Designing a nanobody against a Flavobacteriaceae lipocalin-like protein

The target was a lipocalin-like domain-containing protein from Flavobacteriaceae: MKHILFLACILISVSAYSQTEKELIGKWHLIGFTTPEGNKKSIQEEFGTTEVYQIFYKDHVFVSTIGDEEYSGTWELKDNNKELEIETDDGPLRFHVVYADKKKRTISNGMLGTLEYVRAANE

The starting nanobody, numbered sequentially along the chain, was: EVQLQASGGGLVQAGGSLRLSCAASRSDFAYLTMGWYRQAPGKQRELVASINSNGRTNYPDSVKGRFAISRDNAENTVYLQMNSLKPEDTAVYYCNTRNFATPEFWGQGTQVTVSS

Modelled complex:
Amino acid sequence: MKHILFLACILISVSAYSQTEKELIGKWHLIGFTTPEGNKKSIQEEFGTTEVYQIFYKDHVFVSTIGDEEYSGTWELKDNNKELEIETDDGPLRFHVVYADKKKRTISNGMLGTLEYVRAANE
Amino acid sequence: EVQLQASGGGLVQAGGSLRLSCAASRSDFAYLTMGWYRQAPGKQRELVASINSNGRTNYPDSVKGRFAISRDNAENTVYLQMNSLKPEDTAVYYCNTRNFATPEFWGQGTQVTVSS
């Protein structure tokens, strides 16, 4: 009985996360990339750099950088903050929020895979 | 996984037409921007056409009105129709995909040679 309840609490803790706007706002550094097929990749090898960031502004402006390349657009949280929609000149992409807190966030998209971020140092 | 297969290059006389194809190995590319680039010997690679997920196209002045990009979602393929070809269009043509979250993927090039 206790072991079953303990396991259920762990499952609820892992699966219950949604993203708040207050937590999302800020700069995030990519530290993990897993393909849709489930293969974990080196950021340096796949992106050609470790300098990969997403920046969320209070006024819903979005900026992404991959090395020297920059993308800009807007962001919106949907479906009770369980989904993150980002729209750039390339059109919208929608991500499922897998995990989120003040220091870490994980998003996934069936086409692009799973992306893990940590909050970047404020400098 | 993403593989891009560019094909359709060849030798053509000035004033002629050629259609390039770029097939994506993934069946759902509706959220990716697709682009065609070319590189002539001794020159930097340059964009010649792009189409975003919303269907908007972009062309540099050098090809505007002569080249047309389109895509066929059923075939997971992007096309470049090249009309009124000139010798200065001679180059290796490449296709790619890009998005704001993951790296660009590039296809192998296909040679286009326009004779006078």

Every structure and outcome here came from computer prediction, and no binding was measured.

Round one put glutamate in place of the binder's Ala30, in CDR1, and methionine in place of Ala101, in CDR3. The pair was predicted to bind far more weakly than the starting design, our reference. Ala30 had made no lasting contact, while Ala101 had grazed a largely hydrophobic target patch including Phe95, Leu112 and Leu115. The variant had no reliable pose to examine.

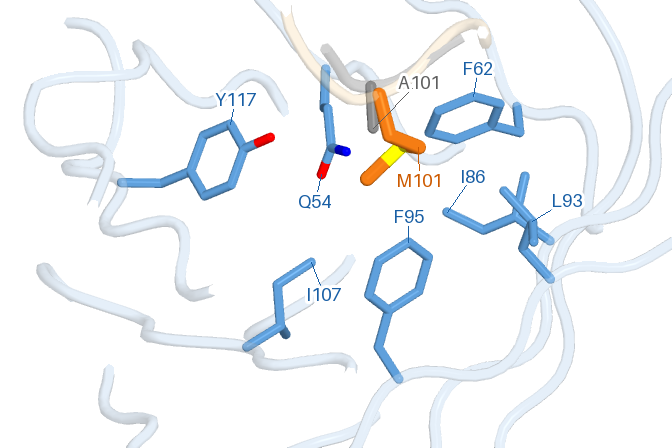
Methionine (orange) in place of Ala101 (gray), with target residues in blue, including Phe62, Leu93 and Phe95. The close-ups each come from a single predicted structure, whose polar contacts are dashed; the text counts only contacts that most of the models share.

Round two tried methionine in place of Ala101 alone, and this was predicted to destabilize the complex severely, again leaving no trustworthy pose. Methionine generally suits hydrophobic surroundings, but this binder apparently could not accommodate it there.

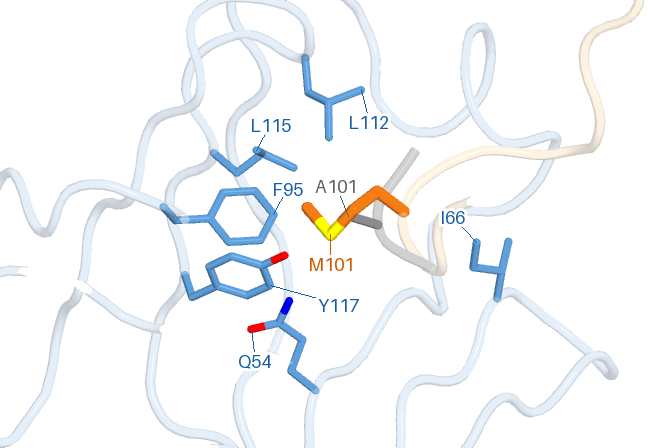
Methionine in place of Ala101, with target Phe95, Leu112 and Leu115.

With phenylalanine in place of the binder's Leu32 and glycine in place of Ala101, round three gave much weaker predicted binding. Leu32 had rested against target Met111. A ring might have crowded that contact, or glycine might have loosened CDR3, but without a dependable pose neither could be singled out.

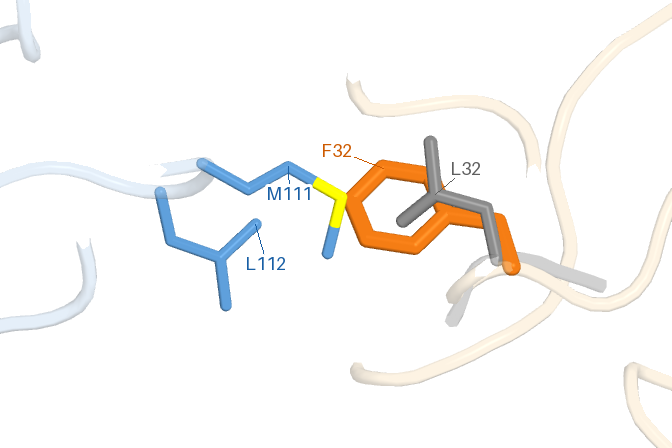
Phenylalanine in place of Leu32, laid onto the earlier pose, with target Met111 and Leu112.

In round four, tryptophan in place of the binder's Phe100 was predicted to destabilize the complex greatly. This CDR3 phenylalanine had nestled among target Phe62, Ser64, Tyr71, Ile86, Thr88, Leu93 and Phe95, its backbone hydrogen-bonding to Ser64. No convincing pose remained, suggesting that the pocket could not take the larger ring system.

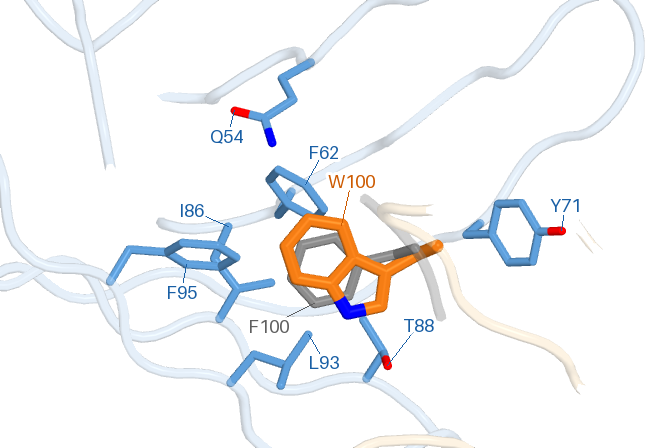
Tryptophan in place of Phe100, with target Phe62, Tyr71, Ile86 and Leu93.

Round five placed threonine in place of Asn52, in CDR2, and the variant was predicted to bind more weakly. Asparagine had hydrogen-bonded to the backbone of target Asp89 and lain against Asp90, whereas threonine only brushed Asp90 and Pro92. The binder's Thr33 and Ser53 also lost their hydrogen bonds to Asp90. New contacts appeared, including binder Ala24 against target Met111, but apparently did not make up for that polar network.

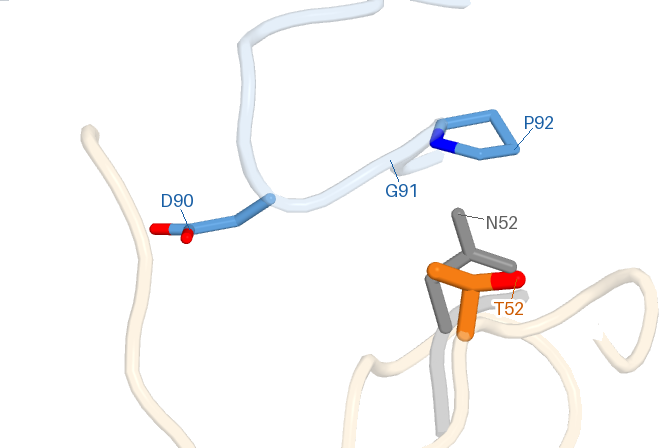
Threonine in place of Asn52, with the old binder laid onto the new pose, beside target Asp90, Gly91 and Pro92.

Round six combined arginine in place of Asn54, in CDR2, with leucine in place of Ala101. Predicted binding was far weaker, and the pose was uncertain. Asn54 had only skimmed target Gly91 and Pro92. Leucine may have met the same difficulty as methionine, though arginine could also have contributed.

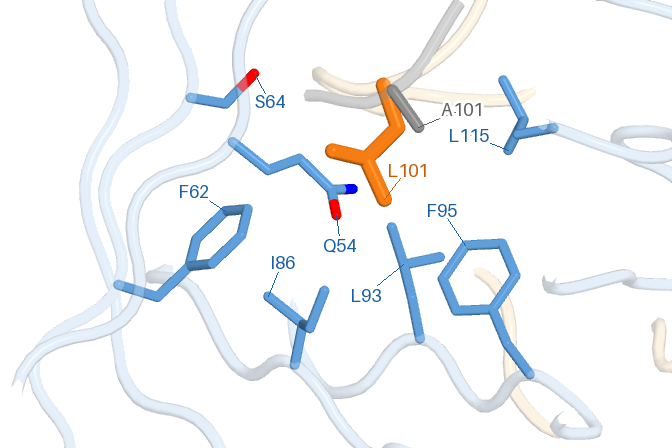
Leucine in place of Ala101, with target Leu93, Phe95 and Leu115.

For round seven, the binder carried isoleucine in place of Tyr31 and isoleucine in place of Asn99. Together they were predicted to destabilize the complex sharply. Tyr31 had leaned on target Leu93 and Met111, while Asn99 had contacted Leu112 and made a backbone hydrogen bond to Tyr71. With no credible pose, the cause stayed open.

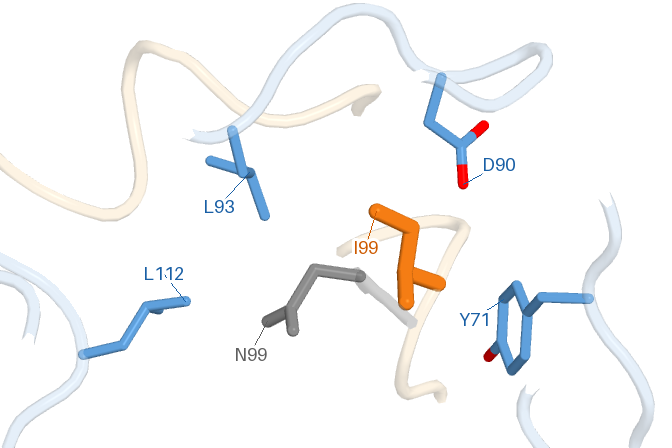
Isoleucine in place of Asn99, laid onto the earlier pose, with target Tyr71, Asp90 and Leu112.

Aspartate in place of Arg98 and serine in place of Ala101, both in CDR3, made up round eight and were predicted to bind much more weakly, with no settled pose. Arg98 had lightly touched target Tyr71 and Asp90. Negative charge near Asp90 might have been repelled, and a hydroxyl might have suited the hydrophobic patch poorly.

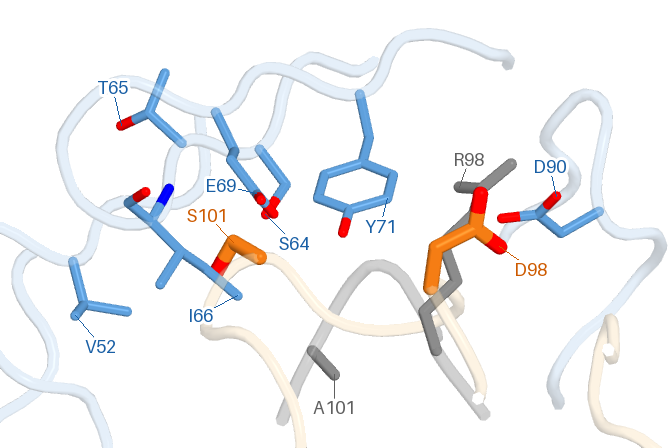
Serine in place of Ala101 and aspartate in place of Arg98, laid onto the earlier pose, with target Ile66, Glu69, Tyr71 and Asp90.

Round nine paired isoleucine in place of Tyr31 with methionine in place of Ala101. This binder was predicted to bind more tightly and became the reference. Ile31 kept contact with target Leu93 and Met111 and added Leu112, while Met101 settled against Phe95, Leu112 and Leu115. The backbone of the binder's Phe100 gained a hydrogen bond to target Asp90, although its Leu32, Asn99 and Thr102 each lost a contact. Methionine alone had been strongly unfavorable, so its effect depended on position 31. Perhaps the smaller isoleucine made room on the surface they shared.

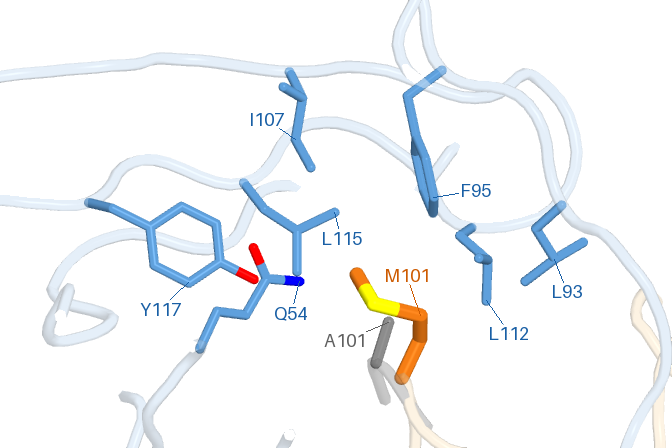
Methionine in place of Ala101, with target Phe95, Leu112 and Leu115.

Round ten brought asparagine in place of the binder's Asp28 and phenylalanine in place of Asn54, which together were predicted to destabilize the complex. Position 28 still just grazed target Met111 and Leu112, and Phe54 made fuller contact with Gly91 and Pro92 than asparagine had. The contacts did not explain the decline.

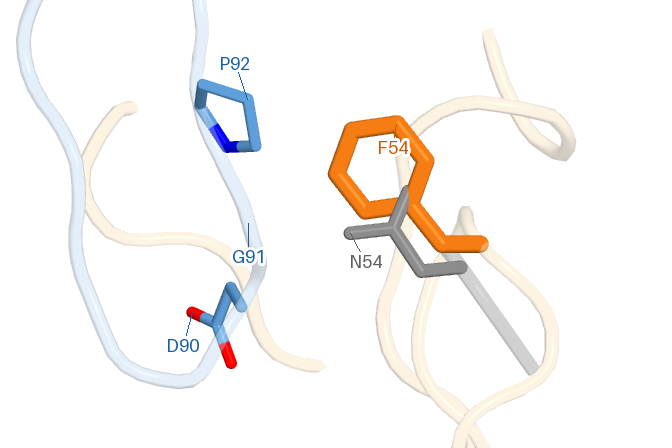
Phenylalanine in place of Asn54, with target Gly91 and Pro92.

In round eleven, tyrosine in place of the binder's Asp28 and glutamate in place of Phe100 were predicted to weaken binding drastically, and no reliable pose emerged. Asp28 had been marginal to the interface. Glutamate was the likelier cause, since it would trade a well-enclosed ring for a charge in a largely nonpolar pocket near target Asp90.

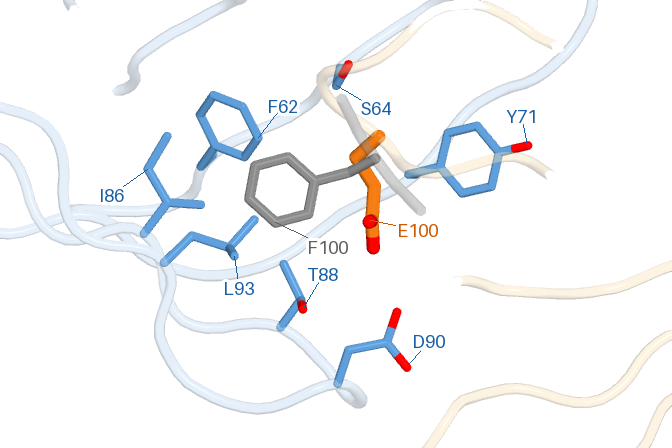
Glutamate in place of Phe100, with target Phe62, Tyr71, Asp90 and Leu93.

Round twelve tested glycine in place of Pro103, in CDR3. The change was predicted to stabilize the complex and was carried forward. Proline had pressed against target Phe47, while glycine only brushed Ile66, Glu69 and Tyr71. Elsewhere, the binder's Ser53 gained a backbone-to-backbone hydrogen bond with target Asp90. Releasing proline's rigid backbone may have let the loops seat better.

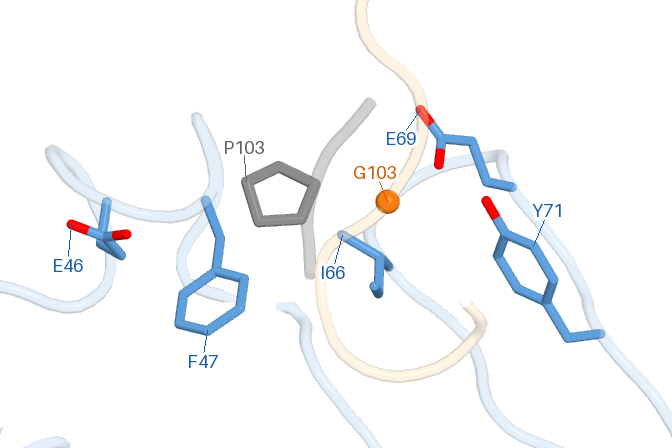
Glycine in place of Pro103, with target Phe47, Ile66, Glu69 and Tyr71.

Two CDR2 changes came in round thirteen, valine in place of Asn54 and lysine in place of Asn58. The result was predicted to bind more tightly and took over as the reference. Val54 hardly touched target Pro92, but Lys58 formed a salt bridge with Asp89, where asparagine had made no lasting contact. The binder's Asn99 also came against target Asp90. The charge pair was a plausible explanation, though neither change was tested alone.

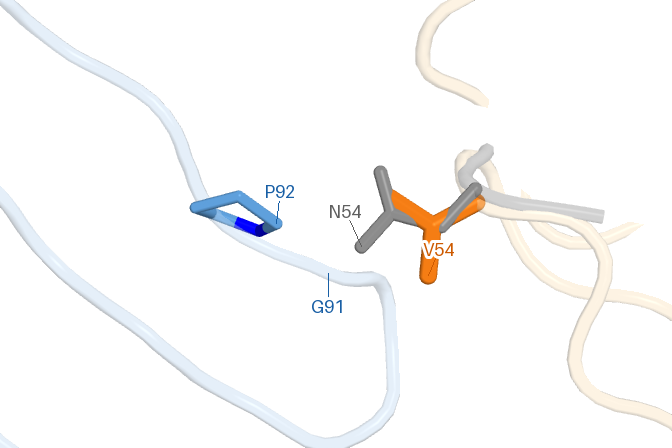
Valine in place of Asn54, with target Gly91 and Pro92.

Round fourteen used leucine in place of the binder's Met34 and isoleucine in place of Thr102. Predicted binding was essentially unchanged, and neither was kept. Position 34 stayed clear of the target, while Ile102 rested on target Leu112, which threonine had only grazed. Losses elsewhere, including binder Phe100's contact with target Phe95, may have offset that gain.

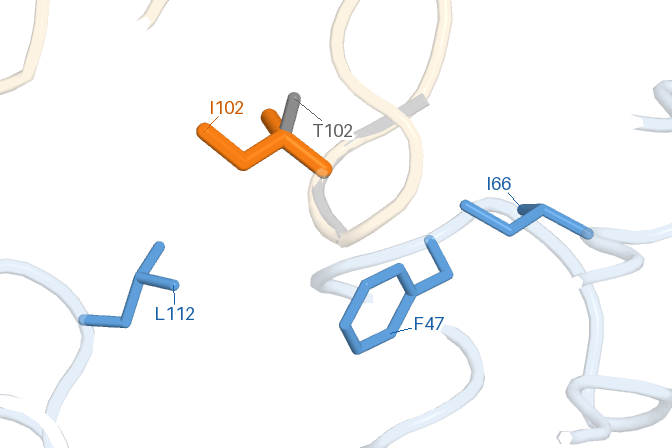
Isoleucine in place of Thr102, with target Phe47, Ile66 and Leu112.

Aspartate in place of the binder's Asn99, in round fifteen, was predicted to destabilize the complex severely, leaving no dependable pose. Asn99 had lain against target Asp90. Because the two side chains are nearly the same shape, repulsion between negative charges was the natural inference.

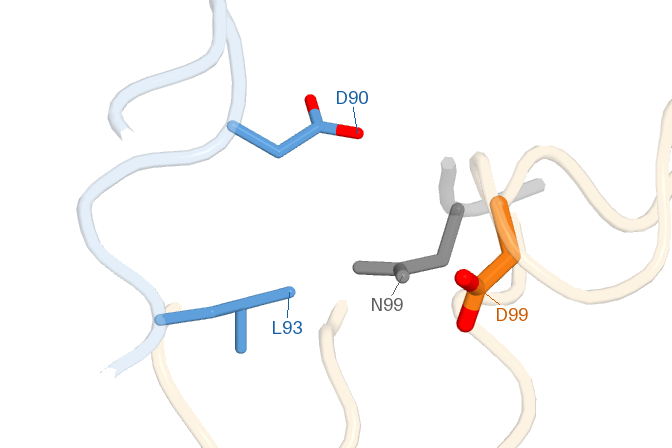
Aspartate in place of Asn99, with target Asp90 and Leu93.

Round sixteen put leucine in place of the binder's Phe100, and this variant was predicted to bind far more weakly, without a convincing pose. Leucine kept the hydrophobic character but lacked the flat ring that had met target Phe62, Tyr71 and Phe95. Taken with tryptophan, it suggested a pocket selective for size and shape.

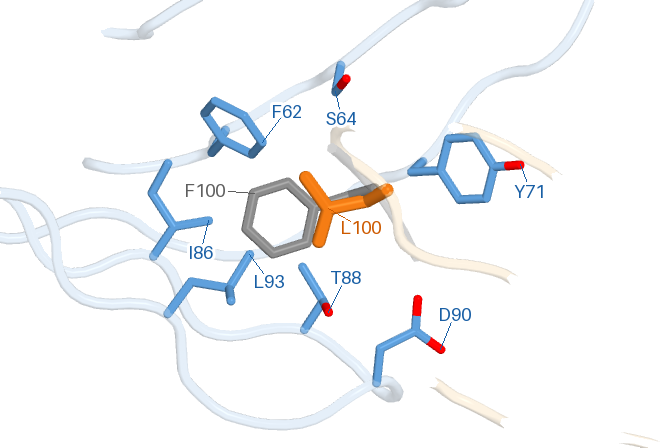
Leucine in place of Phe100, with target Phe62, Tyr71, Ile86 and Leu93.

In round seventeen, glutamate in place of the binder's Ala30 and leucine in place of Met34 left predicted stability about the same, so the reference stood. Glu30 lay against target Met111, as alanine had come to do, and Leu34 again made no lasting contact. Both positions appeared tolerant of these changes.

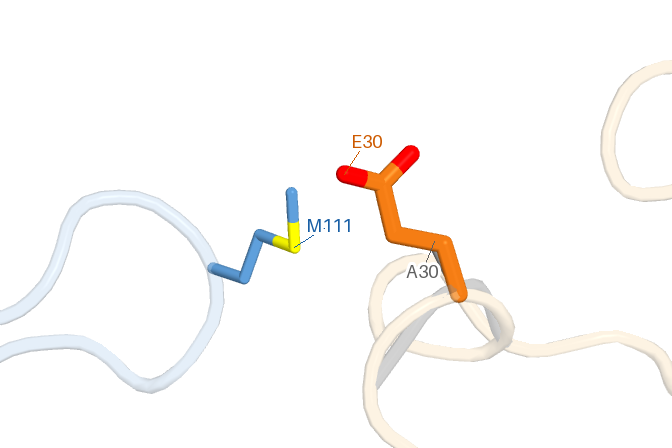
Glutamate in place of Ala30, with target Met111.

The best design came from round thirteen and carried Ile31, Val54, Lys58, Met101 and Gly103. It had a confidently modelled interface and was predicted to bind far more tightly than the start: EVQLQASGGGLVQAGGSLRLSCAASRSDFAILTMGWYRQAPGKQRELVASINSVGRTKYPDSVKGRFAISRDNAENTVYLQMNSLKPEDTAVYYCNTRNFMTGEFWGQGTQVTVSS

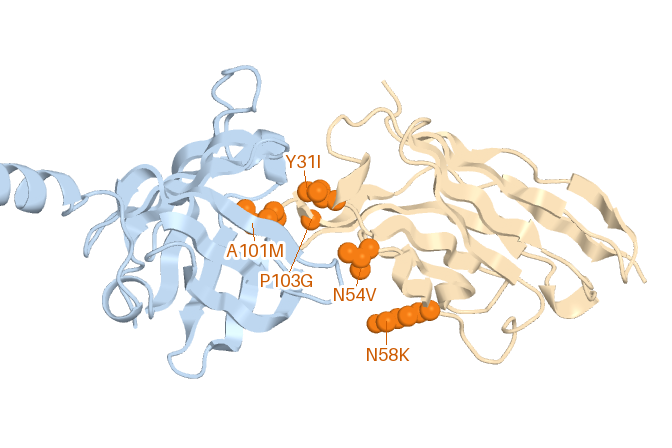
The whole final complex, with the target pale blue, the binder pale orange and the changed side chains as orange spheres.

So what did this target want? Above all, the predictions favored phenylalanine at binder position 100, in the pocket lined by target Phe62, Tyr71, Ile86, Leu93 and Phe95. Beside it, they favored methionine at 101 against target Phe95, Leu112 and Leu115, provided isoleucine occupied position 31. At the target's acidic Asp89 and Asp90, they favored the hydrogen bonds of binder Thr33, Asn52 and Ser53, a neutral asparagine at 99, and probably a positive lysine at 58. Flexible glycine was preferred to proline at 103.

The predictions argued against a larger or nonaromatic side chain at binder position 100, threonine at 52, methionine at 101 alongside Tyr31, and negative charge near target Asp90, most clearly at binder position 99.